# Antibody side chains at the surface of HPr

The target is the phosphocarrier protein HPr from Bacillota: MEKVTVTVVNAVGLHARPASLLTKLVKGFECDIEVYKNGNDNKRHQPKSILSIMALGAVQGDKLTFEAKGKDEKEAIKAIEDFVRNGCGE

The starting antibody Fv, VH and VL: VH: EVQLVESGGGLVQPGRSLRLSCTASGFTFSDYAMDWVRQAPGKGLEWVAEIQIKEDNYHTEYAESVKGRFTISRDDSKSIVYLQMNSLRTEDTALYYCTRLYGELIDDGSLIYFDVWGKGTTVTVSS VL: DIQMTQSPSSVSASVGDRVTITCRASQSIGDPLNWYQQKPGKAPKLLIYKATSLESGVPSRFSGSGSGTDFTLTISSLQPEDFASYFCQQVSAYPRTFGGGTKVEME

Backbone model:
Amino acid sequence: MEKVTVTVVNAVGLHARPASLLTKLVKGFECDIEVYKNGNDNKRHQPKSILSIMALGAVQGDKLTFEAKGKDEKEAIKAIEDFVRNGCGE
Amino acid sequence: EVQLVESGGGLVQPGRSLRLSCTASGFTFSDYAMDWVRQAPGKGLEWVAEIQIKEDNYHTEYAESVKGRFTISRDDSKSIVYLQMNSLRTEDTALYYCTRLYGELIDDGSLIYFDVWGKGTTVTVSS
Amino acid sequence: DIQMTQSPSSVSASVGDRVTITCRASQSIGDPLNWYQQKPGKAPKLLIYKATSLESGVPSRFSGSGSGTDFTLTISSLQPEDFASYFCQQVSAYPRTFGGGTKVEME
């Protein structure tokens, strides 16, 4: 299992367009991926689901923790870290 | 034929509770998020609540006006979505629609819309 | 919350008229914006999704345009069956919010 915590830097957060881009990115990996925000690890969302990731309600400044488990877990975490750090495609 | 049929509406006094049901048929209910949308007499549409699928941990979202008072739930084995309405107020008076949410990831974003609506069930909250 | 300001609240029009209805979002939403038609006594019906795409079976006289904050529904030549209420809806974020509606009625 690999994990990373990254801060949302884009002004609008994970609204429909950034959420769709994240979902497309993570659907390219075979590993199981979950996300939670601001340390609340008992309320987890599925970034491979567009509705689930939109429901996370992430806004600028939120800290997101992604956990990946599977054969491509390291590649997935690296890609997610880069994507979020670069402003979720915005 | 894809259908949504709401029931459980009625006349109730303020402060009381009511439970709405919506029975789905003609599609794989467990694959779809489900919503409630209401319309006060002579007024516009107001989104009320949504419940996502099992794969999304049955996550729920609520309009601020109903948060803490209403609870959406679903029973996939019966193809029913529920709306438990507690502490009813006169401003909750409306026709309540059950809706199916269509959601699809596409190359250029996502498609999200309500593609199936029931006929609604009327809730009247009056002294 | 994302507020959707829809205008006008009503319009009186005749068969054959061009009718234009607008929605403005309180913040940029991109294009996850839907339009619904509601005839008296009936449930709403989807007309347009993703700002510009016509739902199957919707006549080509209906068109949607816009992205970001400003969106328009146009009926190019009003027909008798088009006298109804129209609502926009943003689905970019929760809560999902509707515009206040526009009633298109016979002059």

The site spans helical stretches of HPr, from Ala16 to Lys27 and from Ile50 to Ala55, plus loop residues including His15, His45, Gln46 and Ser49. Antibody residues are labelled VH or VL and numbered sequentially along each chain; unlabelled residues belong to HPr.

All structures and binding outcomes here are computed predictions, not measurements. Each mutant is made from, and compared with, the incumbent, the best design so far.

## Around Leu51 and Lys24

VH Gln52 to Leu, in CDR-H2, is expected to give a much stronger binder and becomes the incumbent. Glutamine lies against Leu51 and hydrogen bonds to its backbone, whereas leucine keeps only the packing. A nonpolar partner for Leu51 is apparently worth more than that bond.

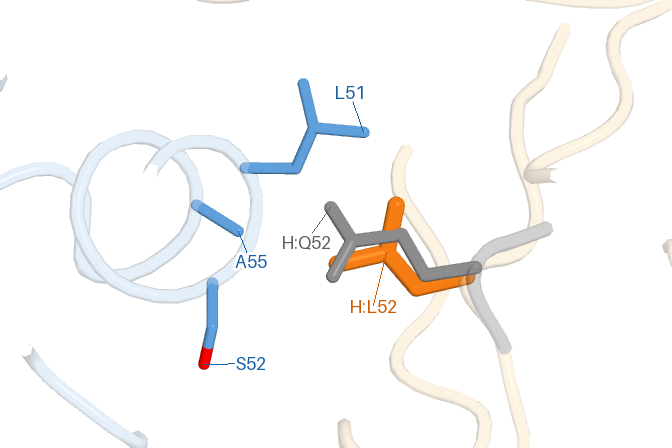
VH Gln52 to Leu beside Leu51, Ser52 and Ala55, with the old side chain gray, the new one orange and HPr residues blue. The close-ups each come from a single predicted structure, whose polar contacts are dashed; the text goes by what most predictions agree on, which may be fewer bonds.

With VH Asp107 to Lys, in CDR-H3, a weaker binder is expected, so aspartate stays. Both residues bond to Lys24 through their backbone. The likely cost is charge, since a positive side chain replaces a negative one near a lysine.

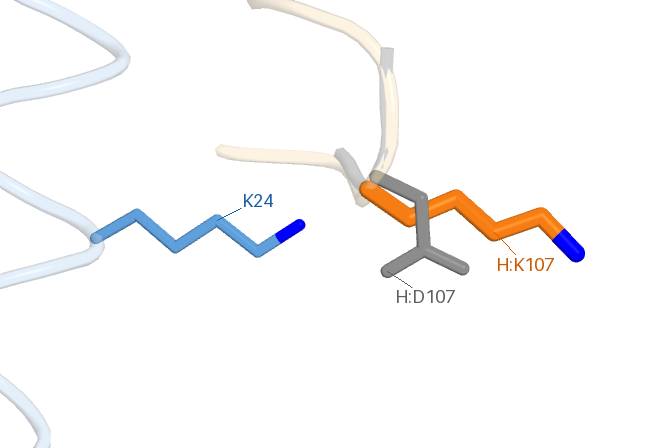
VH Asp107 to Lys beside Lys24.

## Around Met54 and Ala16

VL Arg96 to Trp, in CDR-L3, yields what is expected to be a far stronger binder, and it is carried forward. Arginine only grazes Leu51 and Met54, while tryptophan rests on Met54. Covering this nonpolar patch with a ring instead of a charge probably outweighs the loss of a hydrogen bond from the VL Ser92 side chain to the Ala16 backbone.

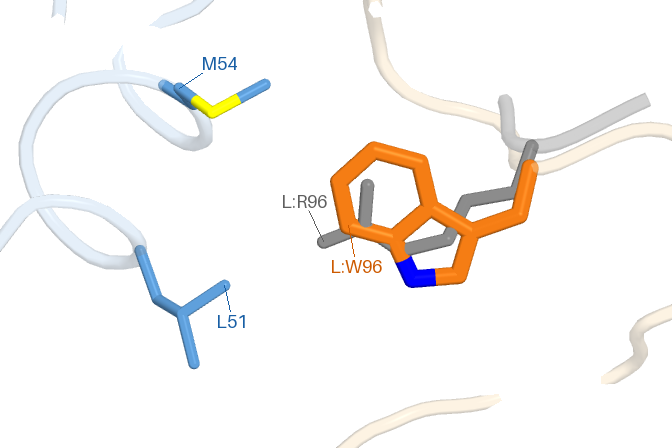
VL Arg96 to Trp with Leu51 and Met54.

The mutant VL Ser92 to Tyr is expected to be a weaker binder and is set aside. Tyrosine keeps serine's main-chain bond with Ala16 and adds packing and a hydrogen bond to His15. However, VL Pro32 loses touch with Ala16, so the ring may disturb its neighbours.

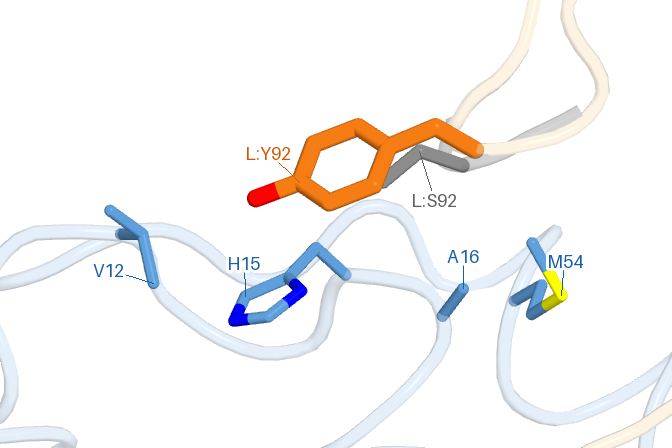
VL Ser92 to Tyr near His15 and Ala16.

Pairing VH Ser110 to Phe with VL Ser92 to Tyr leaves expected binding about unchanged, and the incumbent stands. Phenylalanine trades a hydrogen bond to Ser20 for contact with Ala16, Ile50 and Met54. Tyrosine lies against His15 and Ala16 without the main-chain bond, while VH Leu52 leaves Ser52 and VL Pro32 leaves Ala16. Since tyrosine alone is unfavourable, phenylalanine may be compensating.

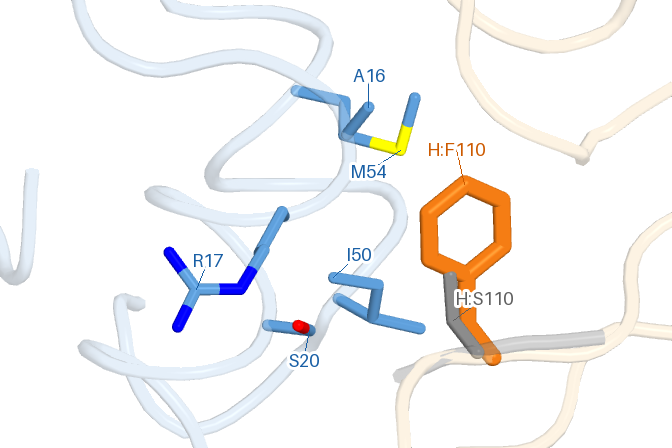
VH Ser110 to Phe among Ala16, Ser20, Ile50 and Met54.

## The VH loops across the helices

Together, VH Leu105 to His and VH Ile112 to Val are expected to make a weaker binder, and neither is kept. Histidine still meets Thr23, Lys24 and Lys27 but not Ser20, and the shorter valine holds Leu51 but not Met54. Nearby hydrogen bonds also shift. Reduced packing at either position could be responsible.

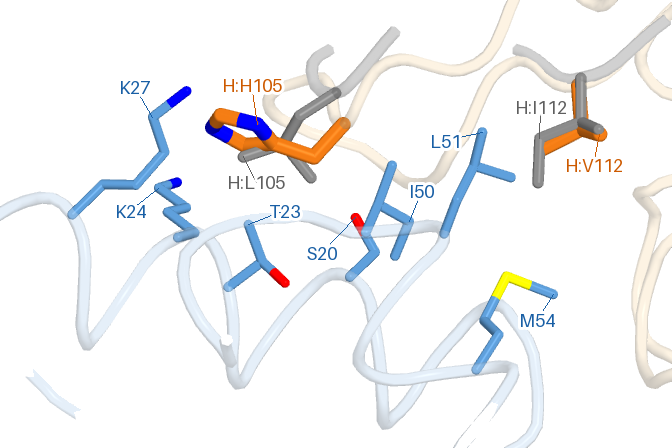
VH Leu105 to His and VH Ile112 to Val with Ser20, Thr23, Lys24, Lys27, Leu51 and Met54.

A much weaker binder is expected from VH Asp56 to Tyr with VL Pro32 to Val, so both are dropped. Aspartate hydrogen bonds to Ser49 and touches Ser52; tyrosine spreads over both and Gln46 without that bond. Valine meets Ala16 as proline does. The lost bond is a plausible cause, though the mutations are not separated.

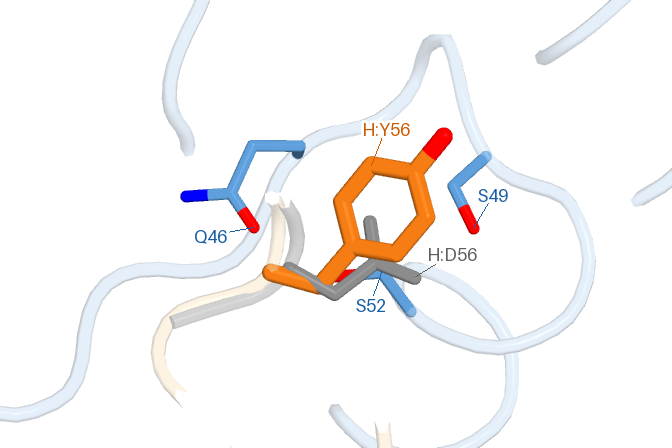
VH Asp56 to Tyr beside Gln46, Ser49 and Ser52.

VH Leu52 to Phe is expected to produce a weaker binder, so leucine remains. The ring retains Leu51 and Ser52 and reaches Ala55, but VH His59 loses its own contact there. The extra bulk seems to displace a neighbour.

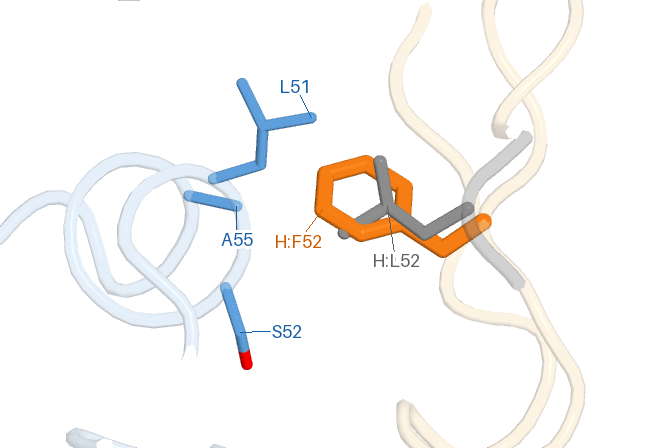
VH Leu52 to Phe with Leu51, Ser52 and Ala55.

For VH Ala33 to Trp, in CDR-H1, with VL Ser92 to Met, the expectation is a weaker binder, and the incumbent holds. Tryptophan presses on Leu51, which alanine hardly reaches, and methionine adds contact with His15. Meanwhile VH His59 leaves Ala55, VL Ala93 leaves His15 and VH Ser110 loses its bond to Ser20, suggesting crowding.

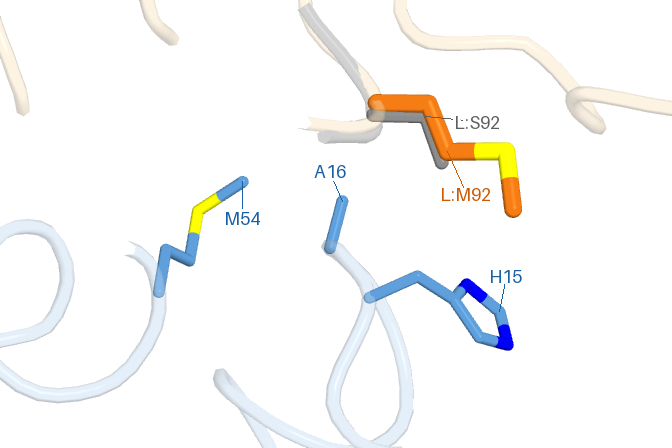
VL Ser92 to Met near His15, Ala16 and Met54.

## CDR-H3 and the VL loops

Combining VH Gly103 to Val with VL Gly30 to Asp is expected to give a stronger binder, which becomes the incumbent. Neither glycine has a steady contact with HPr. Valine now sits against Leu51, and aspartate, in CDR-L1, forms a salt bridge with Arg17. VH Ile106 gains a backbone bond to Lys24, although VH Leu52 leaves Ser52, VH Ile112 leaves Leu51 and VH Ser110 loses its Ser20 bond. Both mutations suit their partners chemically, so neither can take sole credit.

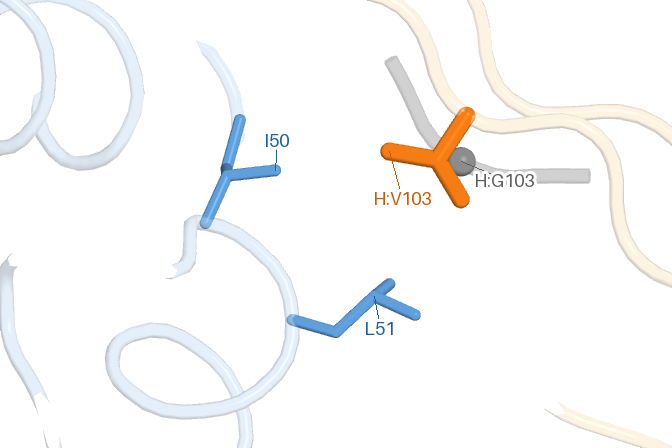
VH Gly103 to Val beside Ile50 and Leu51.

The mutant with VH Val103 to Pro and VH Gly109 to Ser is expected to be a weaker binder and is discarded. Proline still meets Leu51, and serine, like glycine, only skims HPr. Contacts appear elsewhere with Arg44, Leu21 and Ser20, but VH Ile106 and VH Asp107 lose their backbone bonds to Lys24. Adding proline and removing glycine both restrict a backbone, which may reshape the loop.

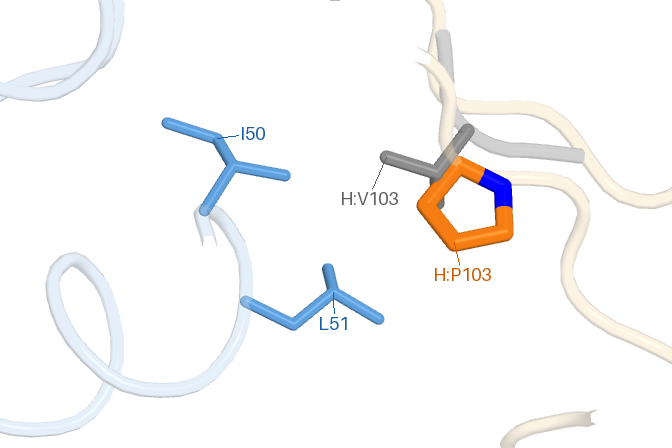
VH Val103 to Pro beside Ile50 and Leu51.

VH Leu101 to Phe plus VL Ser92 to Met is expected to make a weaker binder, leaving the incumbent in place. Phenylalanine meets Leu51 just as leucine does, and methionine adds Val12 and His15. VH Ile112 comes off Met54 and VL Ala93 off His15, so added bulk again seems to cost existing contacts.

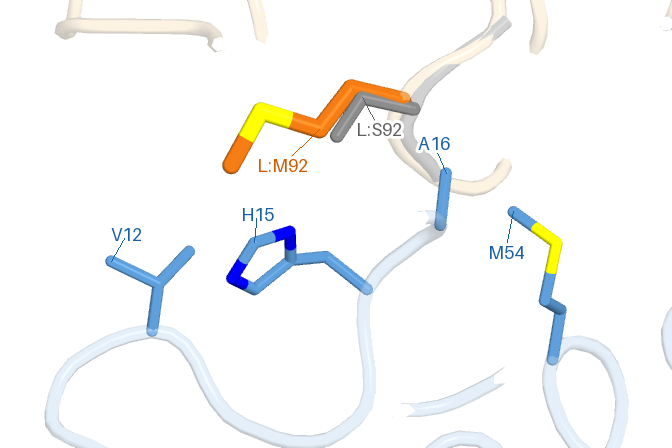
VL Ser92 to Met with Val12, His15 and Ala16.

From VH Leu105 to Lys, a weaker binder is expected, and leucine is retained. Leucine spans Ser20, Thr23, Lys24 and Lys27, whereas lysine packs only against Thr23 and brings its charge close to Lys27. The loop's backbone bonds to Lys24 disappear, though VH Ser110 regains its Ser20 bond. Repulsion and lost packing probably both contribute.

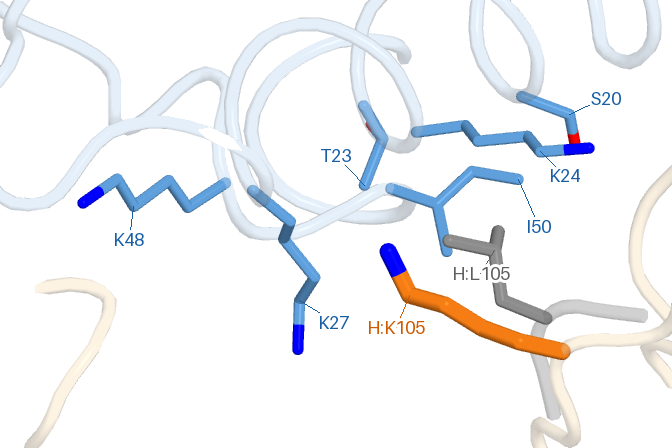
VH Leu105 to Lys among Ser20, Thr23, Lys24 and Lys27.

## Around Ser49 and Ile50

VH Asp56 to Leu is expected to yield a weaker binder and is not adopted. Leucine touches Gln46 and Ser49 but gives up the Ser49 hydrogen bond and the Ser52 contact. VH His59 also leaves His45, and VL Ala93 leaves His15. This polar patch appears to prefer a polar partner.

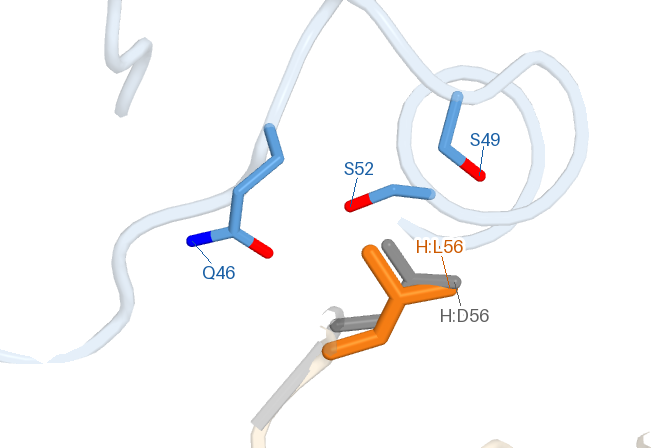
VH Asp56 to Leu beside Gln46, Ser49 and Ser52.

With VH Asp56 to Thr and VH Ile112 to Phe, the Fv is expected to be a far weaker binder, so the incumbent stays. Threonine scarcely reaches aspartate's former partners, while phenylalanine extends from Met54 to Ile50 and Leu51. CDR-H3 gains hydrogen bonds to Arg17 and Ser20, but the VL Asp30 salt bridge and contacts with His45 and His15 are lost. Either mutation could drive the decline.

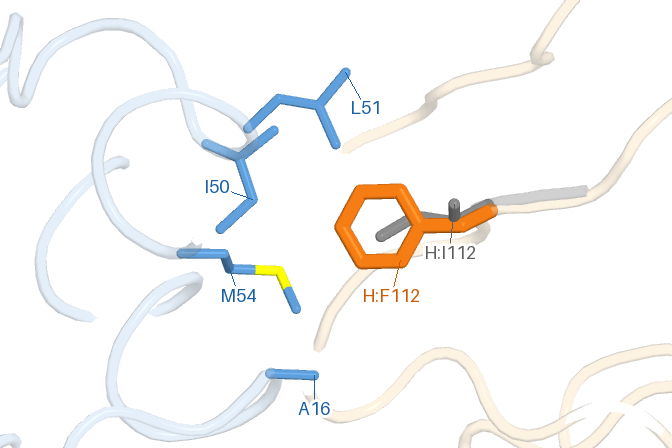
VH Ile112 to Phe among Ala16, Ile50, Leu51 and Met54.

VH Val103 to Leu is expected to give a weaker binder, and valine is kept. Leucine adds Ile50 to the Leu51 contact, yet VL Asp30 loses its salt bridge with Arg17. That loss may matter, although the local contacts do not explain how it arises.

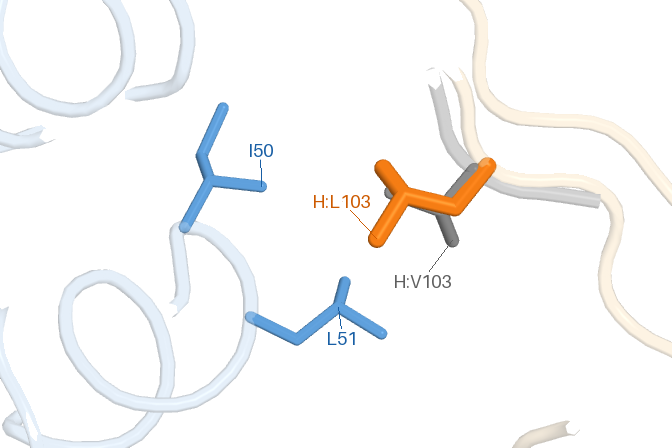
VH Val103 to Leu beside Ile50 and Leu51.

When VH Asp56 to Asn accompanies VL Pro32 to Trp, a weaker binder is expected, and neither is carried forward. Asparagine hydrogen bonds to Gln46 as well as Ser49 but leaves Ser52. Tryptophan covers Arg17 as well as Ala16. The VL Asp30 salt bridge breaks and VH Ile112 leaves Met54, though VH Ser110 bonds to Ser20. The ring may compete for Arg17, but losing aspartate's charge could also count.

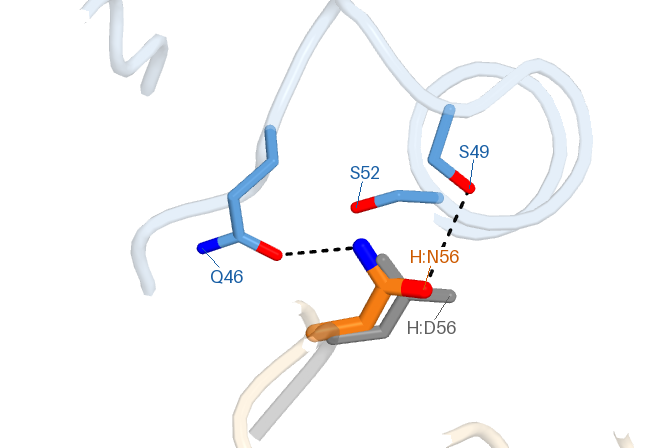
VH Asp56 to Asn beside Gln46, Ser49 and Ser52.

## The whole interface

The best design of the series: VH: EVQLVESGGGLVQPGRSLRLSCTASGFTFSDYAMDWVRQAPGKGLEWVAEILIKEDNYHTEYAESVKGRFTISRDDSKSIVYLQMNSLRTEDTALYYCTRLYVELIDDGSLIYFDVWGKGTTVTVSS VL: DIQMTQSPSSVSASVGDRVTITCRASQSIDDPLNWYQQKPGKAPKLLIYKATSLESGVPSRFSGSGSGTDFTLTISSLQPEDFASYFCQQVSAYPWTFGGGTKVEME

It carries VH Gln52 to Leu, VH Gly103 to Val, VL Gly30 to Asp and VL Arg96 to Trp. It is expected to be a much stronger binder than the start, and its interface is predicted with confidence.

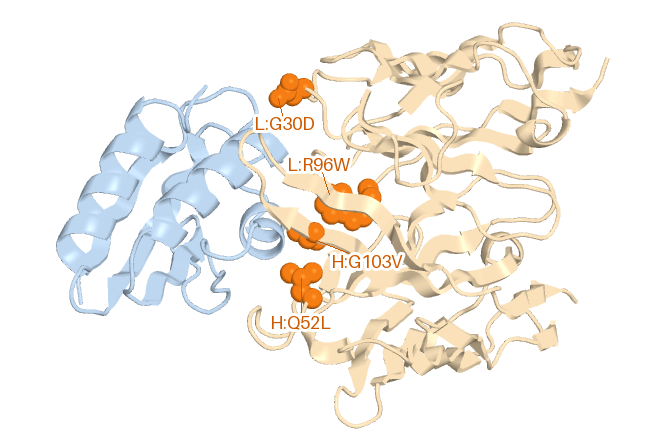
The final complex, with HPr pale blue, the Fv pale orange and side chains that differ from the start as orange spheres.

The predictions favour a nonpolar centre over Leu51, Met54 and Ala55, formed by VH Leu52, VH Leu101, VH Val103 and VH Ile112 with the aromatic VL Tyr94 and VL Trp96. Around it, they favour aspartate at VH 56 for Ser49, acidic residues at VL 30 and VH 108 for Arg17, and leucine at VH 105, in a loop whose backbone bonds to Lys24.

They disfavour positive charge near Lys24 and Lys27, side chains larger than leucine at VH 52 or valine at VH 103, and bulk in place of VL Ser92. In these models, a larger side chain that gains contacts often costs other residues theirs, so each mutation is best judged across the whole interface.